Target, ferrous iron transport protein A from Helcobacillus massiliensis (possibly one domain of it): MTDSTLLSAPLFCELVLAAAHPDPGLRLRLGEMGLRPGSRLRVVQRTVGGGRVIEVASTRIALDRRTCRALAAAESAHAA
Starting binder, an antibody Fv, heavy-chain then light-chain variable domain: VH: QVQLTESGPGLVAPSQSLSITCTVSGFSLTVSAVHWVRQPPGKGLEWLVVIVARGEEHYNSALKSRLSISKDNSKSQVFLKMNSLQTDDTAMYYCARGSTMAYWGQGTTLTVSS VL: DIELTQSPATLSVTPGDSVSLSCRASQSIEEHLHWYQQKSHESPRLLIKYASTLLSGIPSRFSGSGSGTDFTLSINSVETEDFGMYFCQQNYNFPYTFGGGTKLEIK

Predicted complex (target, then binder):
């Protein structure tokens, strides 16, 4: 089964975060940085440890692989 | 309904420049990437360039010095320019939409011949 | 640049045969491998995205598998409408690249 997460996203693809992180503490911290369900974001870099650098509201955030695996996101659907 | 339509000059002399336009409908260029892909007669597909939603451009490494891409979001148009055309640039030129290139135009033929 | 090598170059079969087409990447592209069909005088048609996800409207006789560097497109019981060119394509890193193609032709 392939879940659409920050790990599977192509680089520079416009995405929308589908769900908050399941851990309450990390959820709060990510929310303070602008990363909440409905946030527009994109992945701009893959890191050596398997994590990702994401861009949200012109800010770049480095997230480790485990955190990226837990963040569901989908390609923006407003095509029509 | 998502549609892409390519238009171009058809026939161009060597050493001249190509200008072709992709006109899109059913989606916004502010949220979707558009790619150019070409196919010489009887040959495979060659990816040329993309302009992503935010306007960044990424080019085929071998052709970068001769290519440029731009867009006009309000007119729903993407523009490809290629300089210093040679006969081996003869091909069908397609535009395609999205990170997985799921939607394609029907293509426009370019012939480079004296 | 990530190079994709498709094999075989040509595959001659009789309708009803089952076939597998290979695509090999020069470095790991995880699951970022997509398969296209192209019939004569038509635009490419996306069949499978992300190695194994079948697009809506594509017959279930098509399937894809693989990850990393080795990928396979399988057609169970080839139909006459399946003859044409098949290309793999990666969107793992820019520049995007296509494989050289496999021609599926009637024997």
């Amino acid at each position: 089964m392939t879940d659409s997460t920050l790990l599977s996203a192509p680089l520079f693809c416009e995405l929308v975060l589908a769900a908050a992180h399941p851990d309450p503490g990390l959820r709060l911290r990510l929310g303070e940085m602008g990363l909440r369900p409905g946030s527009r974001l994109r992945v701009v870099q893959r890191t050596v440890g398997g994590g990702r650098v994401i861009e949200v509201a012109s800010t770049r955030i480095a997230l480790d692989r485990r955190t990226c695996r837990a963040l569901a996101a989908a390609e923006s659907a407003h095509a029509a | 309904q998502v549609q892409l339509t390519e238009s171009g000059p058809g026939l161009v002399a060597p050493s001249q420049s190509l200008s072709i336009t992709c006109t899109v409908s059913g989606f916004s260029l502010t949220v979707s990437a558009v790619h150019w892909v070409r196919q010489p007669p009887g040959k495979g597909l060659e990816w040329l360039v993309v302009i992503v939603a935010r306007g960044e451009e990424h080019y085929n490494s071998a052709l970068k010095s001769r290519l440029s891409i731009s867009k006009d979001n309000s007119k729903s148009q993407v523009f490809l320019k290629m300089n210093s055309l040679q006969t081996d640039d003869t091909a069908m030129y397609y535009c395609a939409r999205g990170s997985t290139m799921a939607y394609w135009g029907q293509g426009t033929t370019l012939t480079v011949s004296s | 640049d990530i190079e994709l090598t498709q094999s075989p170059a040509t595959l001659s079969v009789t309708p009803g045969d089952s076939v597998s087409l290979s695509c090999r990447a020069s470095q790991s592209i995880e699951e970022h491998l997509h398969w296209y069909q192209q019939k004569s005088h038509e635009s490419p048609r996306l069949l499978i995205k992300y190695a194994s996800t079948l697009l809506s409207g594509i017959p279930s006789r098509f399937s894809g598998s693989g990850s990393g560097t080795d990928f396979t497109l399988s057609i169970n019981s080839v139909e006459t409408e399946d003859f044409g060119m098949y290309f793999c394509q990666q969107n793992y890193n820019f520049p995007y690249t296509f494989g050289g193609g496999t021609k599926l032709e009637i024997k």

Residues are numbered sequentially along each chain as shown, not by an antibody scheme. The effects on binding described here all come from a computed interface score, not an experiment, and the structures are models too.

The site on the target combines charge and grease. Its strands supply Arg40, Arg42, Arg46, Arg52, Glu55 and Glu75. Its loops supply Leu7 to Glu14, including the exposed Phe12, plus Ser76, Ala77, Ala79 and Ala80.

In the starting model, heavy-chain Arg54 paired with target Glu14 and Glu55, while heavy-chain Glu56 paired with target Arg42. Light-chain Glu30 paired with target Arg52. Heavy-chain Ser99 sat against target Pro10 and Cys13, and light-chain Tyr92 lay on target Arg46. This design was the first reference; each variant below was compared with the reference of its moment.

Variant 1: light-chain Tyr92→Gly

Light-chain Tyr92→Gly on the target: probable impairment, and a large one by prediction. Tyr92, in CDR-L3, had packed on target Arg46 and hydrogen-bonded to it through its backbone. With Gly, the model no longer placed the residue reliably. The likely reason is the missing aromatic ring, which had covered the arginine. The reference stayed as it was.

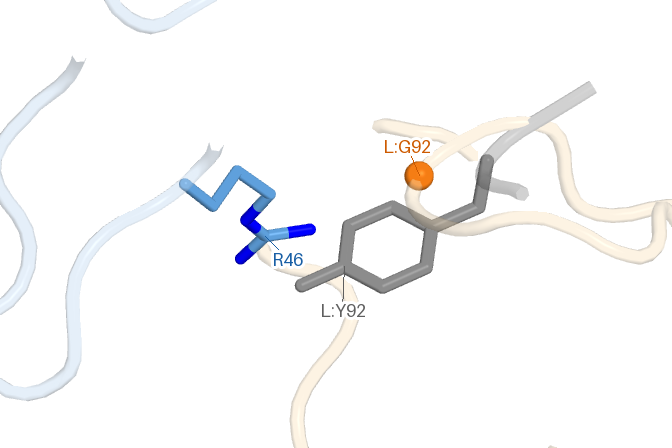
Light-chain Tyr92→Gly beside target Arg46, with the old side chain gray, the new one orange and the target blue. Each close-up shows one of several predicted models, with close polar atoms joined by dashes; the description keeps to bonds found in a majority of the models.

Variant 2: heavy-chain Ser99→Gln

When heavy-chain Ser99→Gln went into the binder, predicted affinity for the target held. Ser99, in CDR-H3, had packed on target Pro10 and Cys13 and hydrogen-bonded to target Glu75. Gln99 kept the packing and reached Glu75 through its backbone instead. One polar side chain had replaced another, which probably explains the small effect. The substitution was not carried forward.

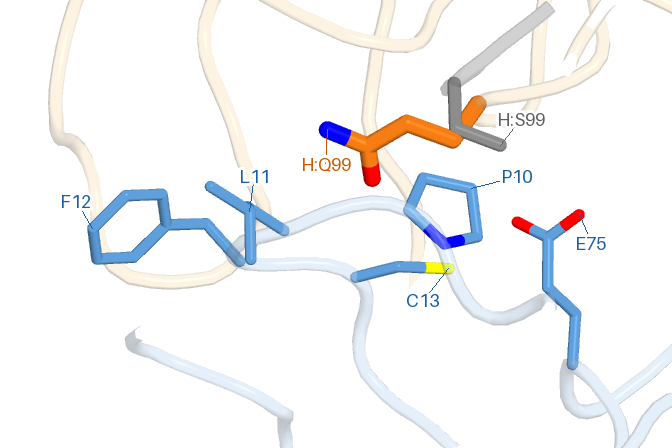
Heavy-chain Ser99→Gln, with target Pro10, Leu11, Phe12, Cys13 and Glu75.

Variant 3: heavy-chain Glu57→Gln

Predicted affinity after heavy-chain Glu57→Gln stood level with that of the reference. This CDR-H2 position had no steady contact with the target before or after, so removing its negative charge probably had little to act on. The reference kept Glu57.

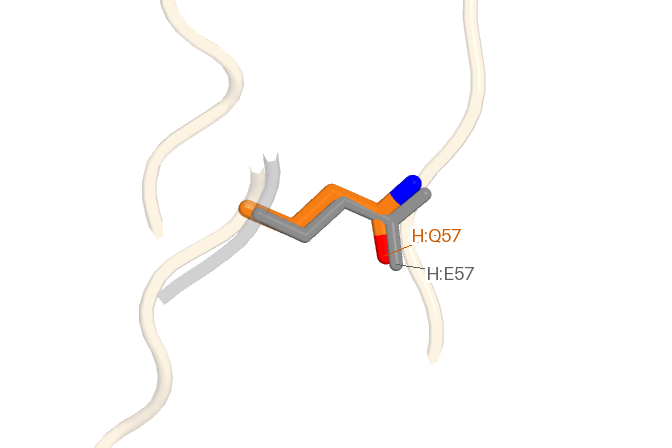
Heavy-chain Glu57→Gln, with no target residue close enough to be drawn.

Variant 4: heavy-chain Gly26→Ala/Arg54→Glu

Heavy-chain Gly26→Ala/Arg54→Glu on the target: probable impairment, again predicted to be large. Gly26, in CDR-H1, had only grazed target Ala79 and Ala80. Arg54, in CDR-H2, had formed salt bridges with target Glu14 and Glu55. Neither new residue was placed with confidence. Glu54 would put negative charge near two glutamates, a plausible cause, but this pair alone could not separate the two effects. Both substitutions were dropped.

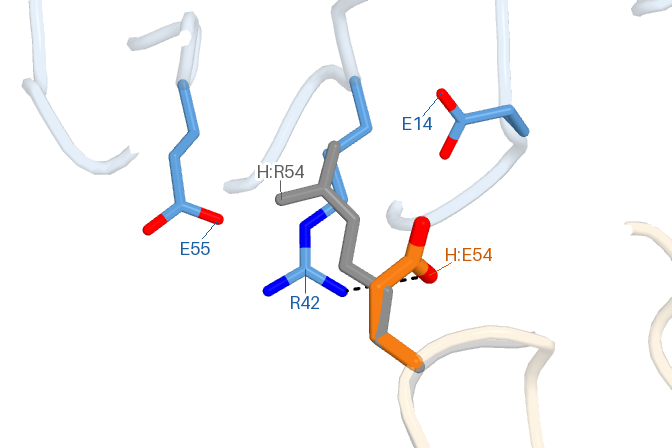
Heavy-chain Arg54→Glu, with target Glu14, Arg42 and Glu55.

Variant 5: light-chain Phe94→Met

When light-chain Phe94→Met went into the binder, predicted affinity for the target held. Phe94, in CDR-L3, had packed on target Phe12; Met94 made only slight contact with target Leu11. Elsewhere, heavy-chain Val31 now packed on target Ser76, and light-chain His32 hydrogen-bonded to the backbone of target Leu7. Those gains may have offset the lost packing. The reference kept Phe94.

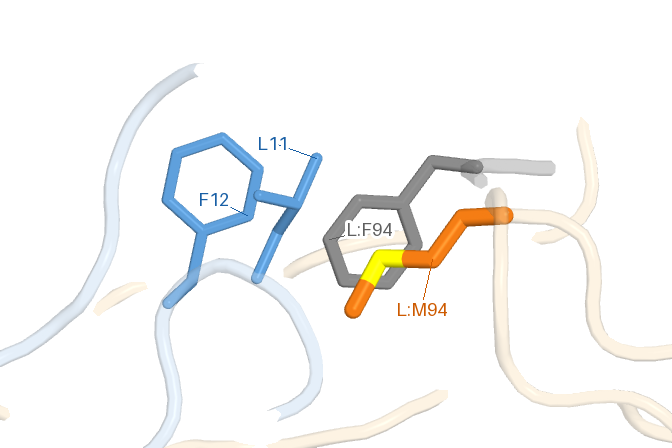
Light-chain Phe94→Met, with target Leu11 and Phe12.

Variant 6: heavy-chain Arg54→Asp

Predicted affinity after heavy-chain Arg54→Asp stood far below that of the reference. Here the charge reversal was made alone. The salt bridges to target Glu14 and Glu55 had no replacement, and Asp54 had no reliable placement. Repulsion from those two glutamates is the likely reason. Arg54 stayed in the reference.

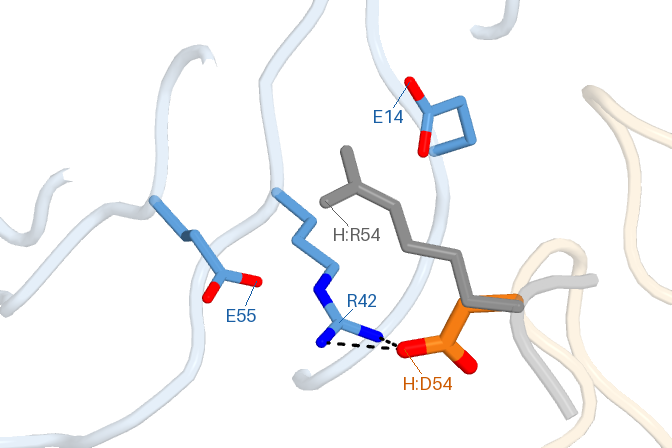
Heavy-chain Arg54→Asp, with target Glu14, Arg42 and Glu55.

Variant 7: heavy-chain Gly26→Leu/light-chain Tyr92→Asn

Heavy-chain Gly26→Leu/light-chain Tyr92→Asn on the target: probable impairment, with a large predicted drop. Neither new residue settled into a confident position. Asn92, like the earlier Gly92, has no aromatic ring to lay on target Arg46, which may account for part of the loss. The share due to Leu26 is unknown. Neither substitution was kept.

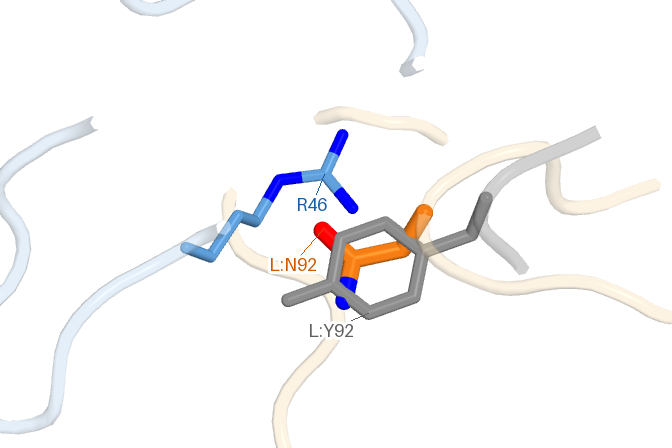
Light-chain Tyr92→Asn, with target Arg46.

Variant 8: heavy-chain Ser99→Ala

When heavy-chain Ser99→Ala went into the binder, predicted affinity for the target rose clearly. Ala99 still packed on target Pro10 and Cys13, and a backbone hydrogen bond to target Glu75 took over from the serine's bond. Light-chain His32 also gained a hydrogen bond to the backbone of target Leu7, and light-chain Thr53 packed on target Asp3. A small nonpolar side chain probably suits the Pro10 and Cys13 surface. Ala99 was carried forward into a new reference.

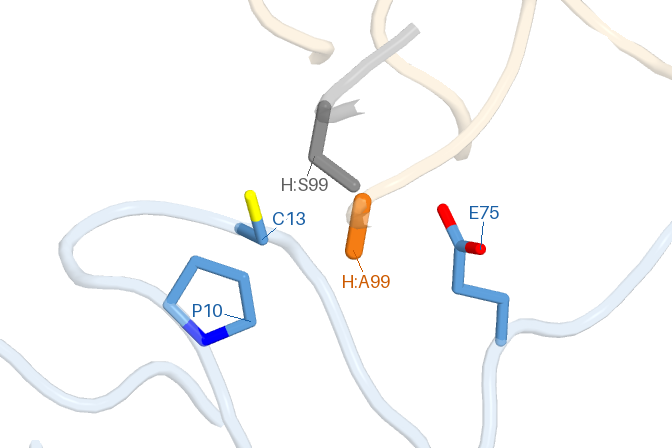
Heavy-chain Ser99→Ala, with target Pro10, Cys13 and Glu75.

Variant 9: heavy-chain Arg54→Tyr

Predicted affinity after heavy-chain Arg54→Tyr stood far below that of the reference. Tyr54 could not be placed confidently where Arg54 had bridged target Glu14 and Glu55. Tyrosine is large and can hydrogen-bond, but it lacks the positive charge, which is probably what these glutamates call for. Arg54 remained.

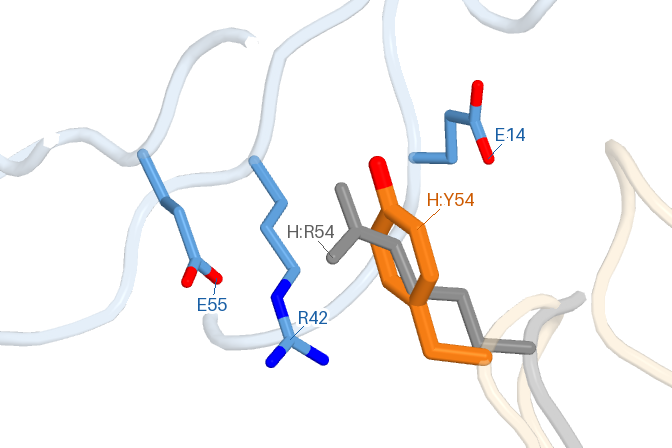
Heavy-chain Arg54→Tyr, with target Glu14, Arg42 and Glu55.

Variant 10: heavy-chain Ala53→Leu

Heavy-chain Ala53→Leu on the target: probable impairment, predicted to be large. Leu53 still packed on target Glu14, as Ala53 had, but neighboring heavy-chain Arg54 lost its salt bridge with that same glutamate. Light-chain His32 gained a hydrogen bond to the backbone of target Ser8, evidently not enough to compensate. The bulkier greasy side chain probably interfered with the charge pairing. Ala53 stayed.

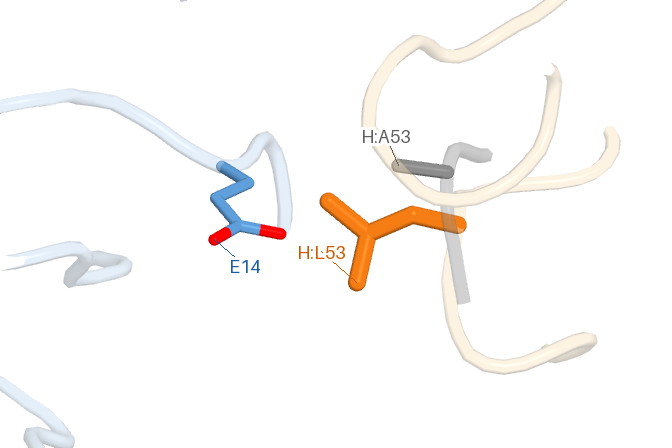
Heavy-chain Ala53→Leu, with target Glu14.

Variant 11: light-chain Tyr96→Ser

When light-chain Tyr96→Ser went into the binder, predicted affinity for the target fell sharply. Tyr96, in CDR-L3, had made only slight contact with target Pro10 and Cys13, and Ser96 made none that lasted. Other contacts disappeared too: the heavy-chain Thr30 backbone hydrogen bond to target Arg40, the light-chain His32 bond to the Leu7 backbone, and light-chain Tyr50 packing on target Ser8. Tyr96's own contacts do not explain so large a drop. The reference kept Tyr96.

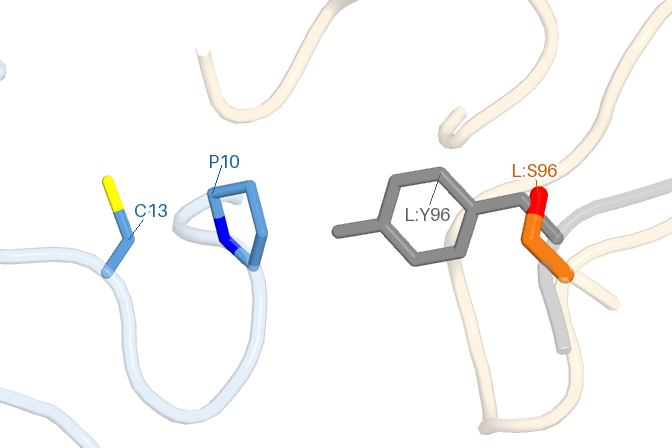
Light-chain Tyr96→Ser, with target Pro10 and Cys13.

Variant 12: heavy-chain His58→Phe

Predicted affinity after heavy-chain His58→Phe stood clearly above that of the reference. His58, in CDR-H2, had packed on target Phe12 in the starting model but had no steady contact in the current reference. Phe58 packed on Phe12, and heavy-chain Glu56 joined it there. Light-chain His32 shifted its hydrogen bond from the Leu7 backbone to that of Ser8, while light-chain Tyr50 and Thr53 lost their packing on Ser8 and Asp3. A nonpolar aromatic ring probably matches Phe12 better than histidine does. Phe58 joined Ala99 in the new reference.

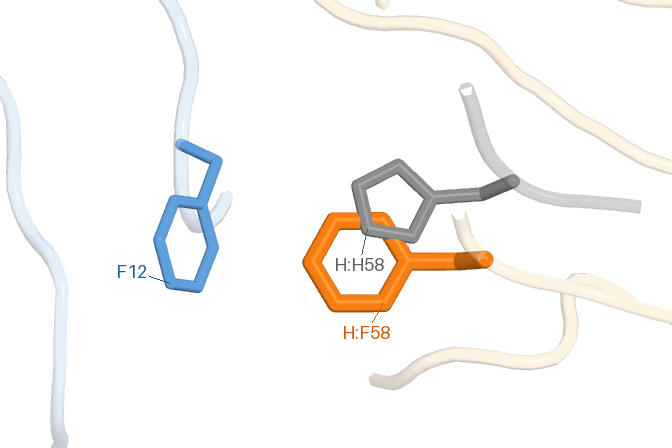
Heavy-chain His58→Phe, with target Phe12.

Variant 13: heavy-chain Ala99→Ile

Heavy-chain Ala99→Ile on the target: probable impairment, with a large predicted loss. Ile99 actually touched more, packing on target Pro10, Cys13, Leu15 and Glu75 and adding a backbone hydrogen bond to Glu75. In exchange, heavy-chain Arg54 no longer packed on Glu14, nor heavy-chain Glu56 on Phe12. Size alone is not the answer, since Gln99 had been tolerated; a bulky greasy side chain against charged Glu75 may be the problem. Ala99 stayed.

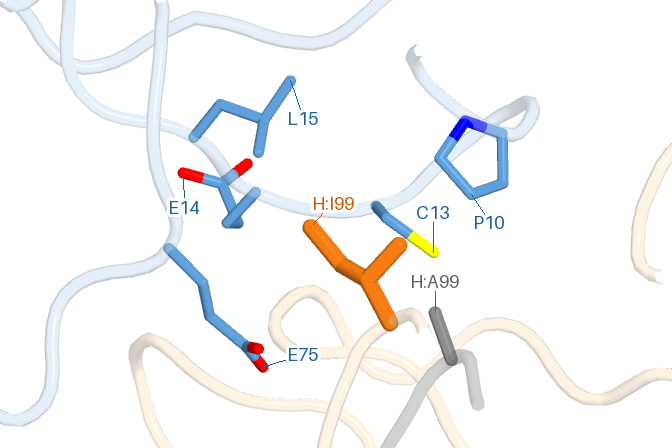
Heavy-chain Ala99→Ile, with target Pro10, Cys13, Glu14, Leu15 and Glu75.

Variant 14: heavy-chain Arg97→Lys

When heavy-chain Arg97→Lys went into the binder, predicted affinity for the target held. Arg97, in CDR-H3, had only brushed target His78, and Lys97 made no steady contact. The positive charge was preserved and little contact was at stake, which fits the small effect. The reference kept Arg97.

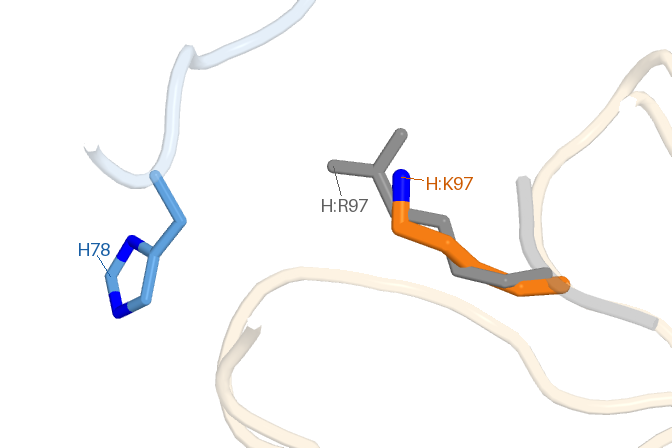
Heavy-chain Arg97→Lys, with target His78.

Variant 15: heavy-chain Val31→Leu

Predicted affinity after heavy-chain Val31→Leu stood level with that of the reference. Both side chains, in CDR-H1, lightly touched target Glu14, Arg40 and Ser76. Swapping one nonpolar residue for a slightly larger one probably changed little. The substitution was not adopted here.

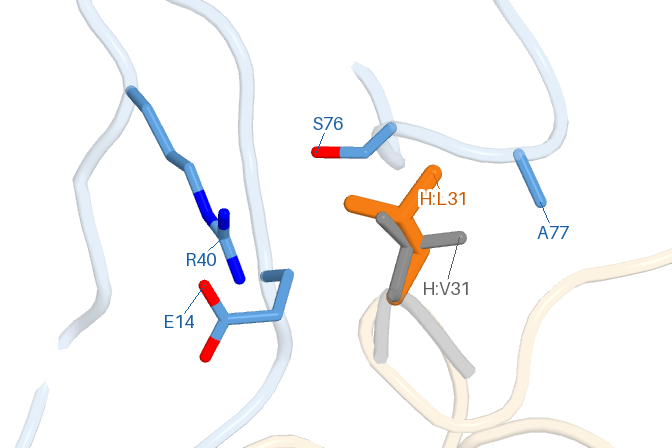
Heavy-chain Val31→Leu, with target Glu14, Arg40, Ser76 and Ala77.

Variant 16: heavy-chain Val31→Leu/light-chain Tyr92→Trp

Heavy-chain Val31→Leu/light-chain Tyr92→Trp on the target: probable improvement, and a clear one by prediction. Leu31 kept the same light contacts as Val31. Trp92 kept both the packing on target Arg46 and the backbone hydrogen bond to it. Heavy-chain Val52 gained packing on target Phe12, while light-chain Glu30 lost its salt bridge with target Arg52. Because Leu31 alone had made no difference, the larger aromatic surface of Trp92 probably contributed, though Trp92 was never tried alone. Both substitutions were carried forward.

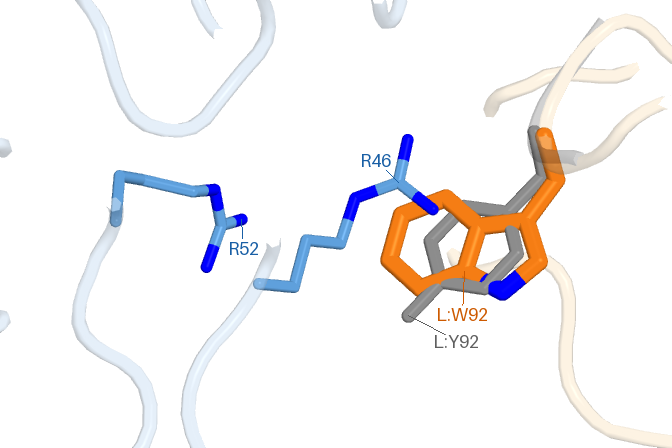
Light-chain Tyr92→Trp, with target Arg46 and Arg52.

The final design

The last reference was the best overall, and predicted to bind far better than the start. It carried heavy-chain Val31→Leu, His58→Phe and Ser99→Ala, plus light-chain Tyr92→Trp.

Final binder, heavy-chain then light-chain variable domain: VH: QVQLTESGPGLVAPSQSLSITCTVSGFSLTLSAVHWVRQPPGKGLEWLVVIVARGEEFYNSALKSRLSISKDNSKSQVFLKMNSLQTDDTAMYYCARGATMAYWGQGTTLTVSS VL: DIELTQSPATLSVTPGDSVSLSCRASQSIEEHLHWYQQKSHESPRLLIKYASTLLSGIPSRFSGSGSGTDFTLSINSVETEDFGMYFCQQNWNFPYTFGGGTKLEIK

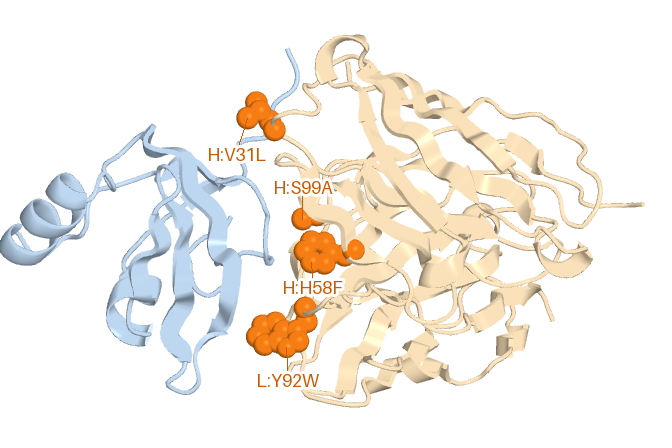
The whole final complex, with the target pale blue, the binder pale orange and the side chains that differ from the start shown as orange spheres.

What this target wants from a binder

The predictions favored a positive charge at heavy-chain 54, facing target Glu14 and Glu55. Asp and Tyr each failed there alone, and Glu failed alongside a second substitution. Keep heavy-chain 53 small: Leu there cost a salt bridge.

Heavy-chain 58 favored a nonpolar aromatic against target Phe12. Heavy-chain 99 favored Ala beside Pro10 and Cys13; Ser and Gln were about equal to each other, and Ile was much worse.

Light-chain 92 called for an aromatic over target Arg46. Gly failed alone and Asn failed in a pair, while Trp did well in a pair. Keep light-chain Tyr96 as well, although its contacts do not show why Ser was so costly.

Heavy-chain 31 and 57 and light-chain 94 tolerated the single changes tried. So did heavy-chain 97, but Arg97 hydrogen-bonds to the Ala77 backbone in the final model, where Lys was not tested. Heavy-chain Gly26 is unresolved, because it was only ever changed together with a critical position.

Above all, avoid reversing charge near the target's glutamates, and do not assume that more contact means better predicted binding: Ile99 touched more of the target and still fared far worse.